Client: The target is the mRNA interferase toxin YafQ from Escherichia coli: MIQRDIEYSGQFSKDVKLAQKRHKDMNKLKYLMTLLINNTLPLPAVYKDHPLQSSWKGYRDAHVEPDWILIYKLTDKLLRFERTGTHAALFG

The starting nanobody, numbered sequentially along its chain, is: EVQLVESGGGLVQPGGSLRLSCAASGFTVNDFSFGWFRQAPGQEREFVALILGLVDYTDYSDSAKGRFTISRDNAKNTVYLQMNSLKPEDTGVYFCAAAPPGSGRLRIESFDYWGQGTQVTVSS

Consultant: All structures and outcomes here are computed predictions, not measurements.

Client: In the first trial, how would you describe the impact of the nanobody mutation Tyr57→Thr on binding?

Consultant: Slightly negative, by prediction. In CDR2, Tyr57 lies against target Ile2, Ile37 and Asn38 and hydrogen-bonds to Asn38. The shorter threonine loses that bond and meets target Lys30, Met33 and Ile37 in a shifted pose, so the ring's reach may help seat the nanobody. The start remains our working design.

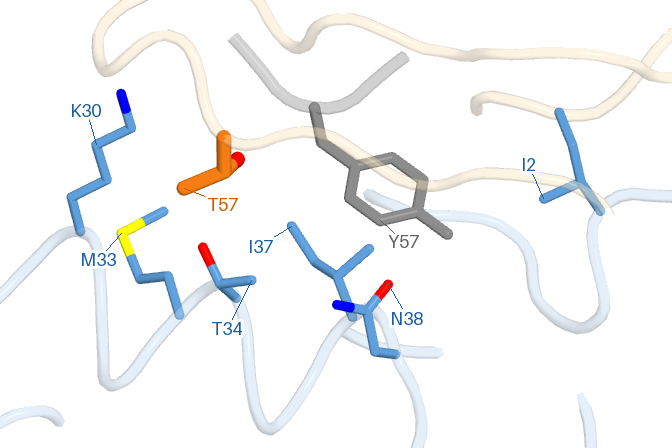
Tyr57→Thr, with the old side chain gray, the new one orange, and target residues including Ile37 and Asn38 blue. Dashes in these pictures mark polar contacts in a single prediction; only those that persist from model to model count as bonds in the text.

Client: Does Tyr57→Thr with Gly104→Tyr compromise binding relative to the working design?

Consultant: Yes, predicted binding suffers, so neither is kept. In CDR3, Gly104 only grazes target Ile6, whereas tyrosine contacts and hydrogen-bonds to target Tyr8. But Thr57 again gives up target Asn38 and the pose moves; the added ring apparently offers no compensation.

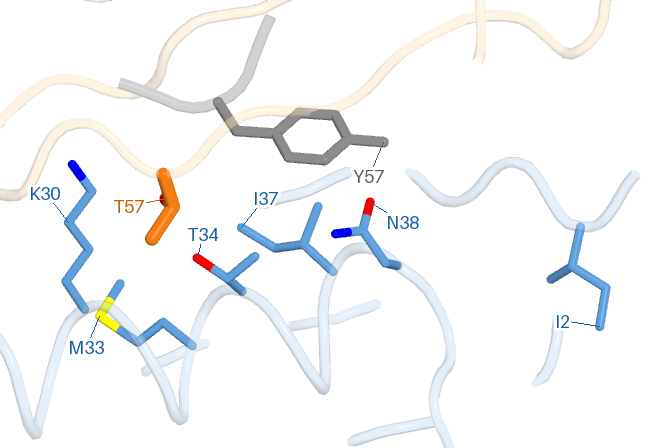
Tyr57→Thr near target Lys30, Met33, Thr34 and Ile37.

Client: Is the nanobody a worse binder after Leu52→Val and Arg105→Tyr?

Consultant: Yes, it is predicted to bind worse, and both are dropped. Leu52 in CDR2 makes hydrophobic contact with target Ile2 and Ile6, while Arg105 in CDR3 forms a salt bridge with target Asp5. The variant cannot be placed reliably, so its contacts cannot explain the loss.

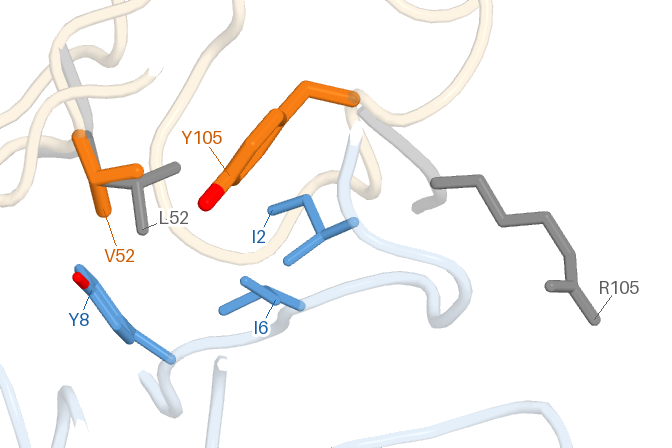
Leu52→Val and Arg105→Tyr, with the old binder overlaid on the new pose, near target Ile2, Ile6 and Tyr8.

Client: Might the variant with Val55→Thr and Gly102→Ser be expected to bind more poorly?

Consultant: No; similar binding is expected, and the working design stands. Val55 in CDR2 touches target Lys30 and Met33, and the similarly shaped threonine touches Met33 and Ile37. Binder position 102 only skims target Tyr8 with either residue, consistent with little change.

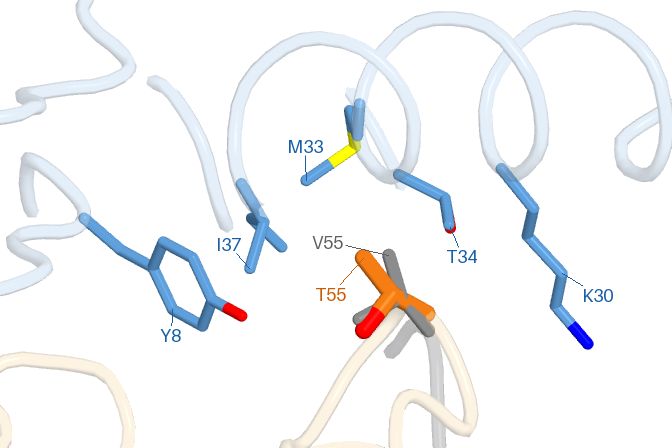
Val55→Thr beside target Lys30, Met33 and Ile37.

Client: What impact do Ser33→Asn and Gly53→Val have on binding?

Consultant: A negative one is predicted, so we keep neither. In CDR1, Ser33 has no stable contact and asparagine hardly reaches target Tyr8. In CDR2, Gly53 hydrogen-bonds to that tyrosine through its backbone, while valine holds no lasting contact. Losing that bond may matter, though the two mutations' effects cannot be separated.

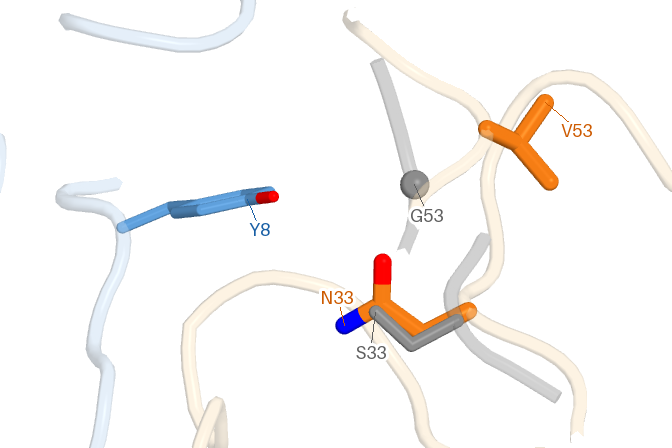
Gly53→Val and Ser33→Asn around target Tyr8.

Client: Do Val55→Phe and Arg107→Asn compromise binding?

Consultant: Yes, as modelled, and both are set aside. Phenylalanine adds target Val16 and Leu29 to valine's contacts, and Asn107 in CDR3 hydrogen-bonds to target Asp5, which arginine only brushes. However, the pose shifts and binder Gly53 and Tyr57 lose their hydrogen bonds, perhaps to accommodate the bulky ring.

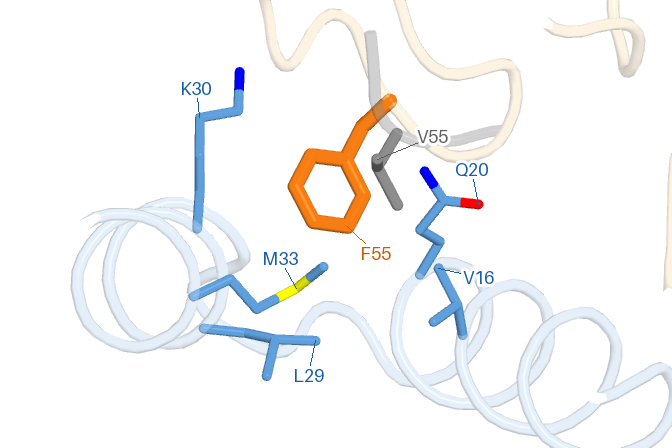
Val55→Phe, with the old binder overlaid on the new pose, among target Val16, Leu29, Lys30 and Met33.

Client: Is it a worse binder after Gly104→Ala and Leu106→Val?

Consultant: No, predicted binding is about the same, and neither is adopted. Both original CDR3 residues sit at the fringe of target Ile6. Ala104 bonds backbone to backbone with target Glu7 and touches Tyr8, while Val106 meets target Ile2 and Ile6. Losses elsewhere, including binder Gly53's hydrogen bond, may cancel these gains.

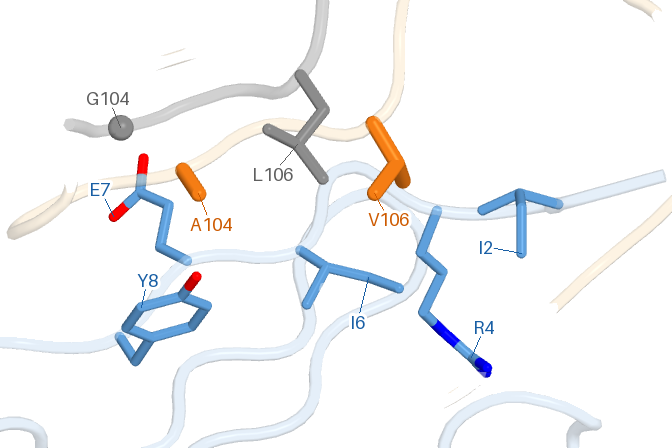
Gly104→Ala and Leu106→Val along target Ile2, Ile6, Glu7 and Tyr8.

Client: Should we expect poorer binding from Gly53→Val with Gly102→Ser?

Consultant: Yes, poorer binding is expected, so the working design stays. Here Val53 retains the backbone bond to target Tyr8 and rests against it, while Ser102 remains peripheral. But the pose moves, and binder Asp31 loses its salt bridge to target Lys17. Both valine variants fare poorly, suggesting that branching close to the backbone is awkward here.

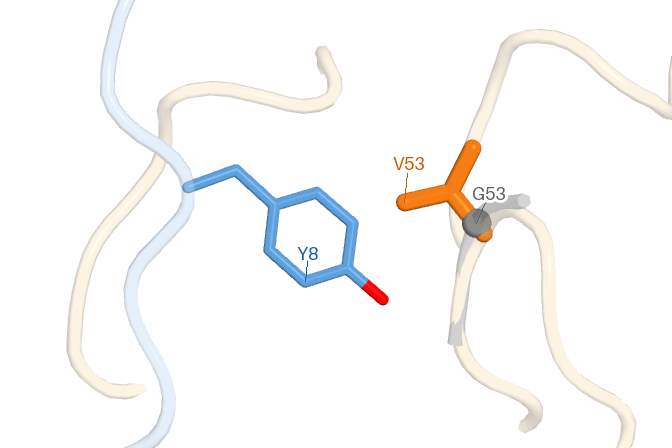
Gly53→Val next to target Tyr8.

Client: How would you describe the impact of Leu54→Val with Arg107→Asn?

Consultant: Negative, according to the prediction, so neither carries forward. Val54 in CDR2 keeps leucine's contacts with target Tyr8 and Val16 and adds Phe12, while binder position 107 stays marginal at target Asp5. These local contacts don't explain the decline, although binder Gly53 also loses its hydrogen bond.

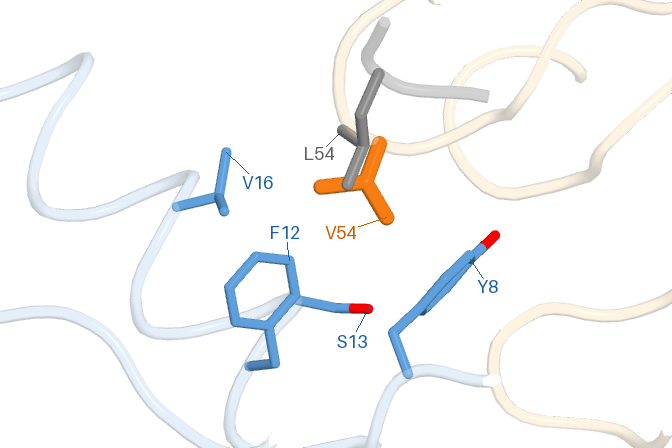
Leu54→Val facing target Tyr8, Phe12, Ser13 and Val16.

Client: Does Asp59→Trp with Arg105→Lys compromise binding?

Consultant: Yes, computed binding is weaker, and the pair is dropped. Asp59 in CDR2 hydrogen-bonds to the backbone of target Met1 and Ile2. Tryptophan trades those bonds for hydrophobic contact with target Ile2, Ile6 and Ile37 in an altered pose. Lys105 touches target Asp5 and Glu7 without arginine's salt bridge. Either polar loss could contribute.

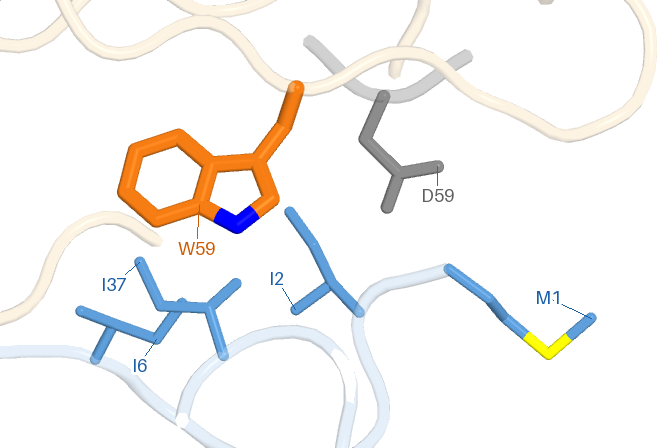
Asp59→Trp near target Met1, Ile2, Ile6 and Ile37.

Client: Is the nanobody worse than the working design after Val55→Thr and Gly104→Ile?

Consultant: Yes, it is predicted to bind worse, so we pass over this variant. Thr55 keeps target Met33 and exchanges Lys30 for Val16. Ile104 turns a glancing contact with target Ile6 into a bond between backbones. Meanwhile, binder Leu54 leaves target Tyr8 and binder Tyr57 loses its bond to target Asn38, which may outweigh that gain.

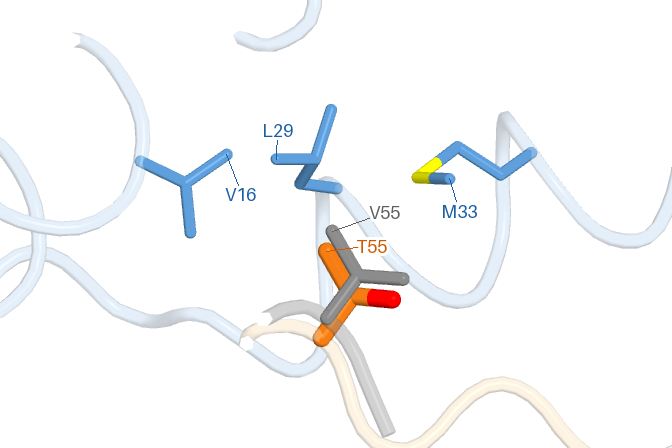
Val55→Thr, with the old binder overlaid on the new pose, near target Val16, Leu29 and Met33.

Client: Might the variant with Tyr57→Val and Gly104→Asn bind more poorly?

Consultant: No; modelled binding is similar, and the working design is unchanged. In a shifted pose, Val57 gives up target Ile2 and Asn38 and lies along the target helix at Lys30, Met33, Thr34 and Ile37. Asn104 gains a hydrogen bond to target Tyr8. The nanobody's tyrosine thus seems replaceable in some combinations.

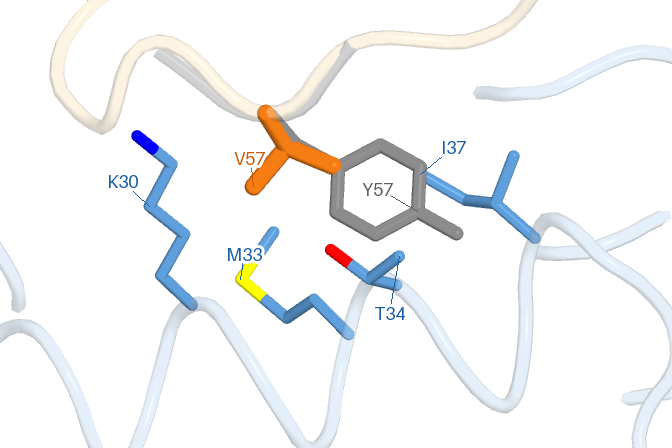
Tyr57→Val, with the old binder overlaid on the new pose, against target Lys30, Met33, Thr34 and Ile37.

Client: What is the impact of Gly102→Gln with Gly104→Val?

Consultant: Negligible, by prediction, so neither is retained. Gln102, like glycine, only skims the target. Val104 gains a backbone bond with target Ile6, but binder Asp59 loses its bond to target Ile2, plausibly an even trade.

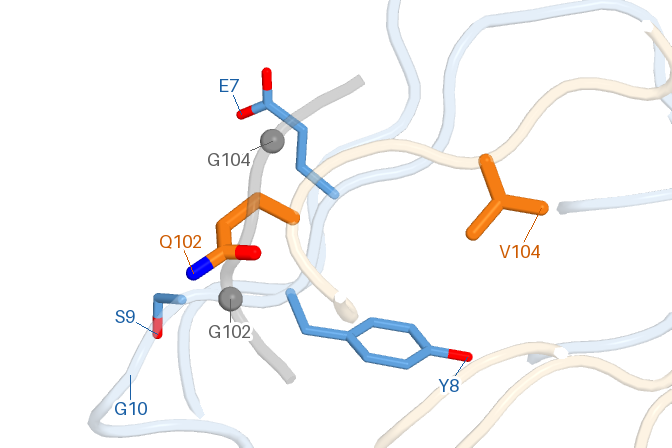
Gly102→Gln and Gly104→Val beside target Glu7, Tyr8, Ser9 and Gly10.

Client: Does Gly53→Trp compromise binding?

Consultant: No, it is a slight predicted improvement and joins the working design. Tryptophan preserves the backbone bond to target Tyr8 and spreads over Tyr8, Phe12, Ser13 and Val16, while binder Leu54 moves onto target Lys30 and Met33. A broad ring probably covers this largely hydrophobic patch as valine cannot. The lost salt bridge between binder Asp31 and target Lys17 may limit the benefit.

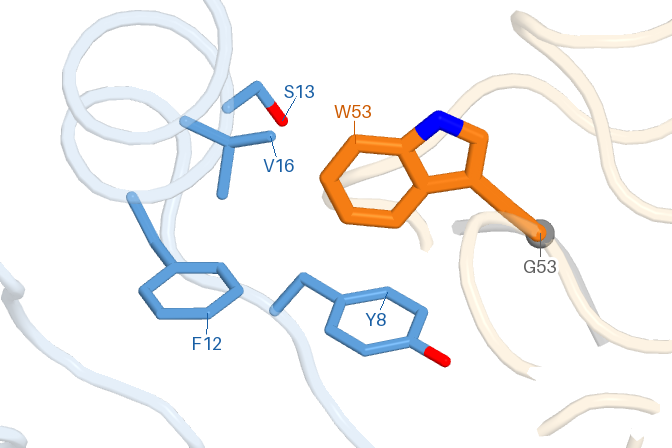
Gly53→Trp against target Tyr8, Phe12, Ser13 and Val16.

Client: Is that design a worse binder after Ser103→Arg and Gly104→Ile?

Consultant: No, it is predicted to bind better, and both enter the working design. The original residues scarcely engage the target's strand. Arg103 now forms salt bridges with target Asp5 and Glu7, and Ile104 pairs its backbone with target Ile6. Binder Tyr57 also regains its bond to target Asn38. Complementary charge and backbone pairing probably help, but neither mutation can take sole credit.

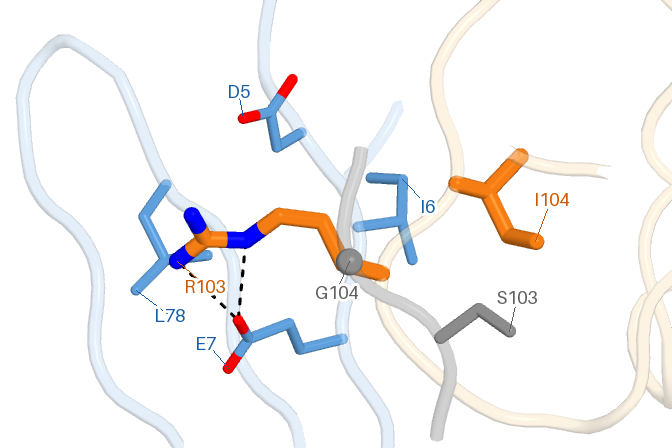
Ser103→Arg and Gly104→Ile, with the old binder overlaid on the new pose, near target Asp5, Ile6, Glu7 and Leu78.

Client: Would you expect poorer binding with Ile108→Val and Glu109→Arg?

Consultant: No; binding is expected to be similar, and neither is taken up. These CDR3 positions have no persistent target contact before or after. Binder Arg103 loses its salt bridge to target Asp5 while binder Arg105 gains one to target Glu7, possibly balancing out.

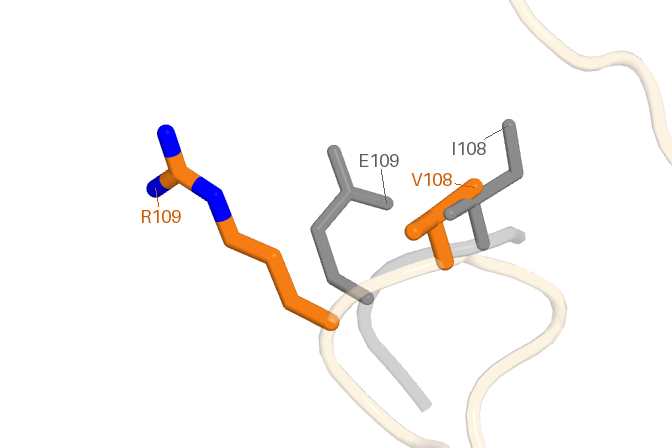
Ile108→Val and Glu109→Arg, with no target residue close enough to draw.

Client: How would you describe the impact of Val55→Thr with Arg105→Gly?

Consultant: Strongly positive, by prediction, so both join the working design. Thr55 keeps valine's contact with target Met33 and adds Lys30. Gly105 surrenders the salt bridge to target Asp5, but binder Arg107 forms one instead and binder Leu106 reaches target Ile2, although binder Arg103 loses its bridge to target Glu7. Glycine may let an arginine-rich loop settle more comfortably. Thr55 brings no gain in its earlier pairings, but those backgrounds differ, so the credit stays with the pair.

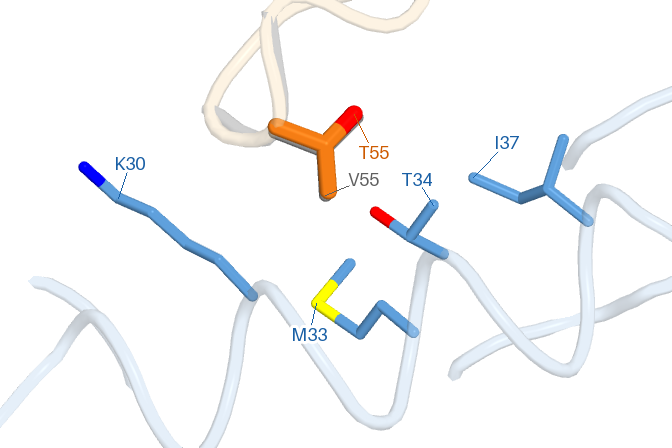
Val55→Thr beside target Lys30, Met33, Thr34 and Ile37.

Client: Which design ranks best overall?

Consultant: The one carrying Gly53→Trp, Val55→Thr, Ser103→Arg, Gly104→Ile and Arg105→Gly. Its interface is confidently modelled, and it is predicted to bind far better than the start: EVQLVESGGGLVQPGGSLRLSCAASGFTVNDFSFGWFRQAPGQEREFVALILWLTDYTDYSDSAKGRFTISRDNAKNTVYLQMNSLKPEDTGVYFCAAAPPGRIGLRIESFDYWGQGTQVTVSS

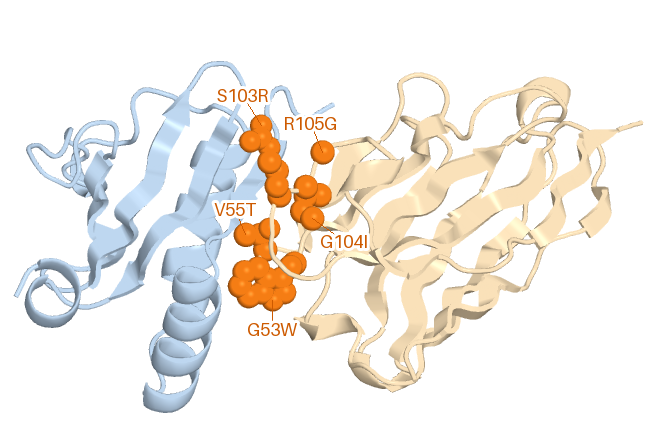
The final complex, with the target pale blue, the binder pale orange, and side chains differing from the start as orange spheres.

Client: What does this target want from a binder?

Consultant: The predictions favor a largely hydrophobic CDR2 against the target's helices. That means a broad aromatic at binder position 53 over target Tyr8, Phe12 and Val16, leucines at binder positions 52 and 54, and a compact residue at 55 beside target Met33. Polar anchors complete this face, with binder Tyr57 bonding to target Asn38 and binder Asp59 to the target's N-terminal backbone.

In CDR3, they favor backbone pairing from binder Gly102 and Ile104 to target Tyr8 and Ile6, and binder arginines at 103 and 107 facing the acidic strand around target Asp5. Glycine suits binder position 105 in that setting, alongside Thr55.

They disfavor threonine at binder position 57 slightly and, more plainly, variants with valine at 52, 53 or 54, phenylalanine at 55, tryptophan at 59 or asparagine at 107, though those warnings all come from paired mutations. Extra contacts at one position often come with losses elsewhere, so judge each mutation by the whole predicted interface.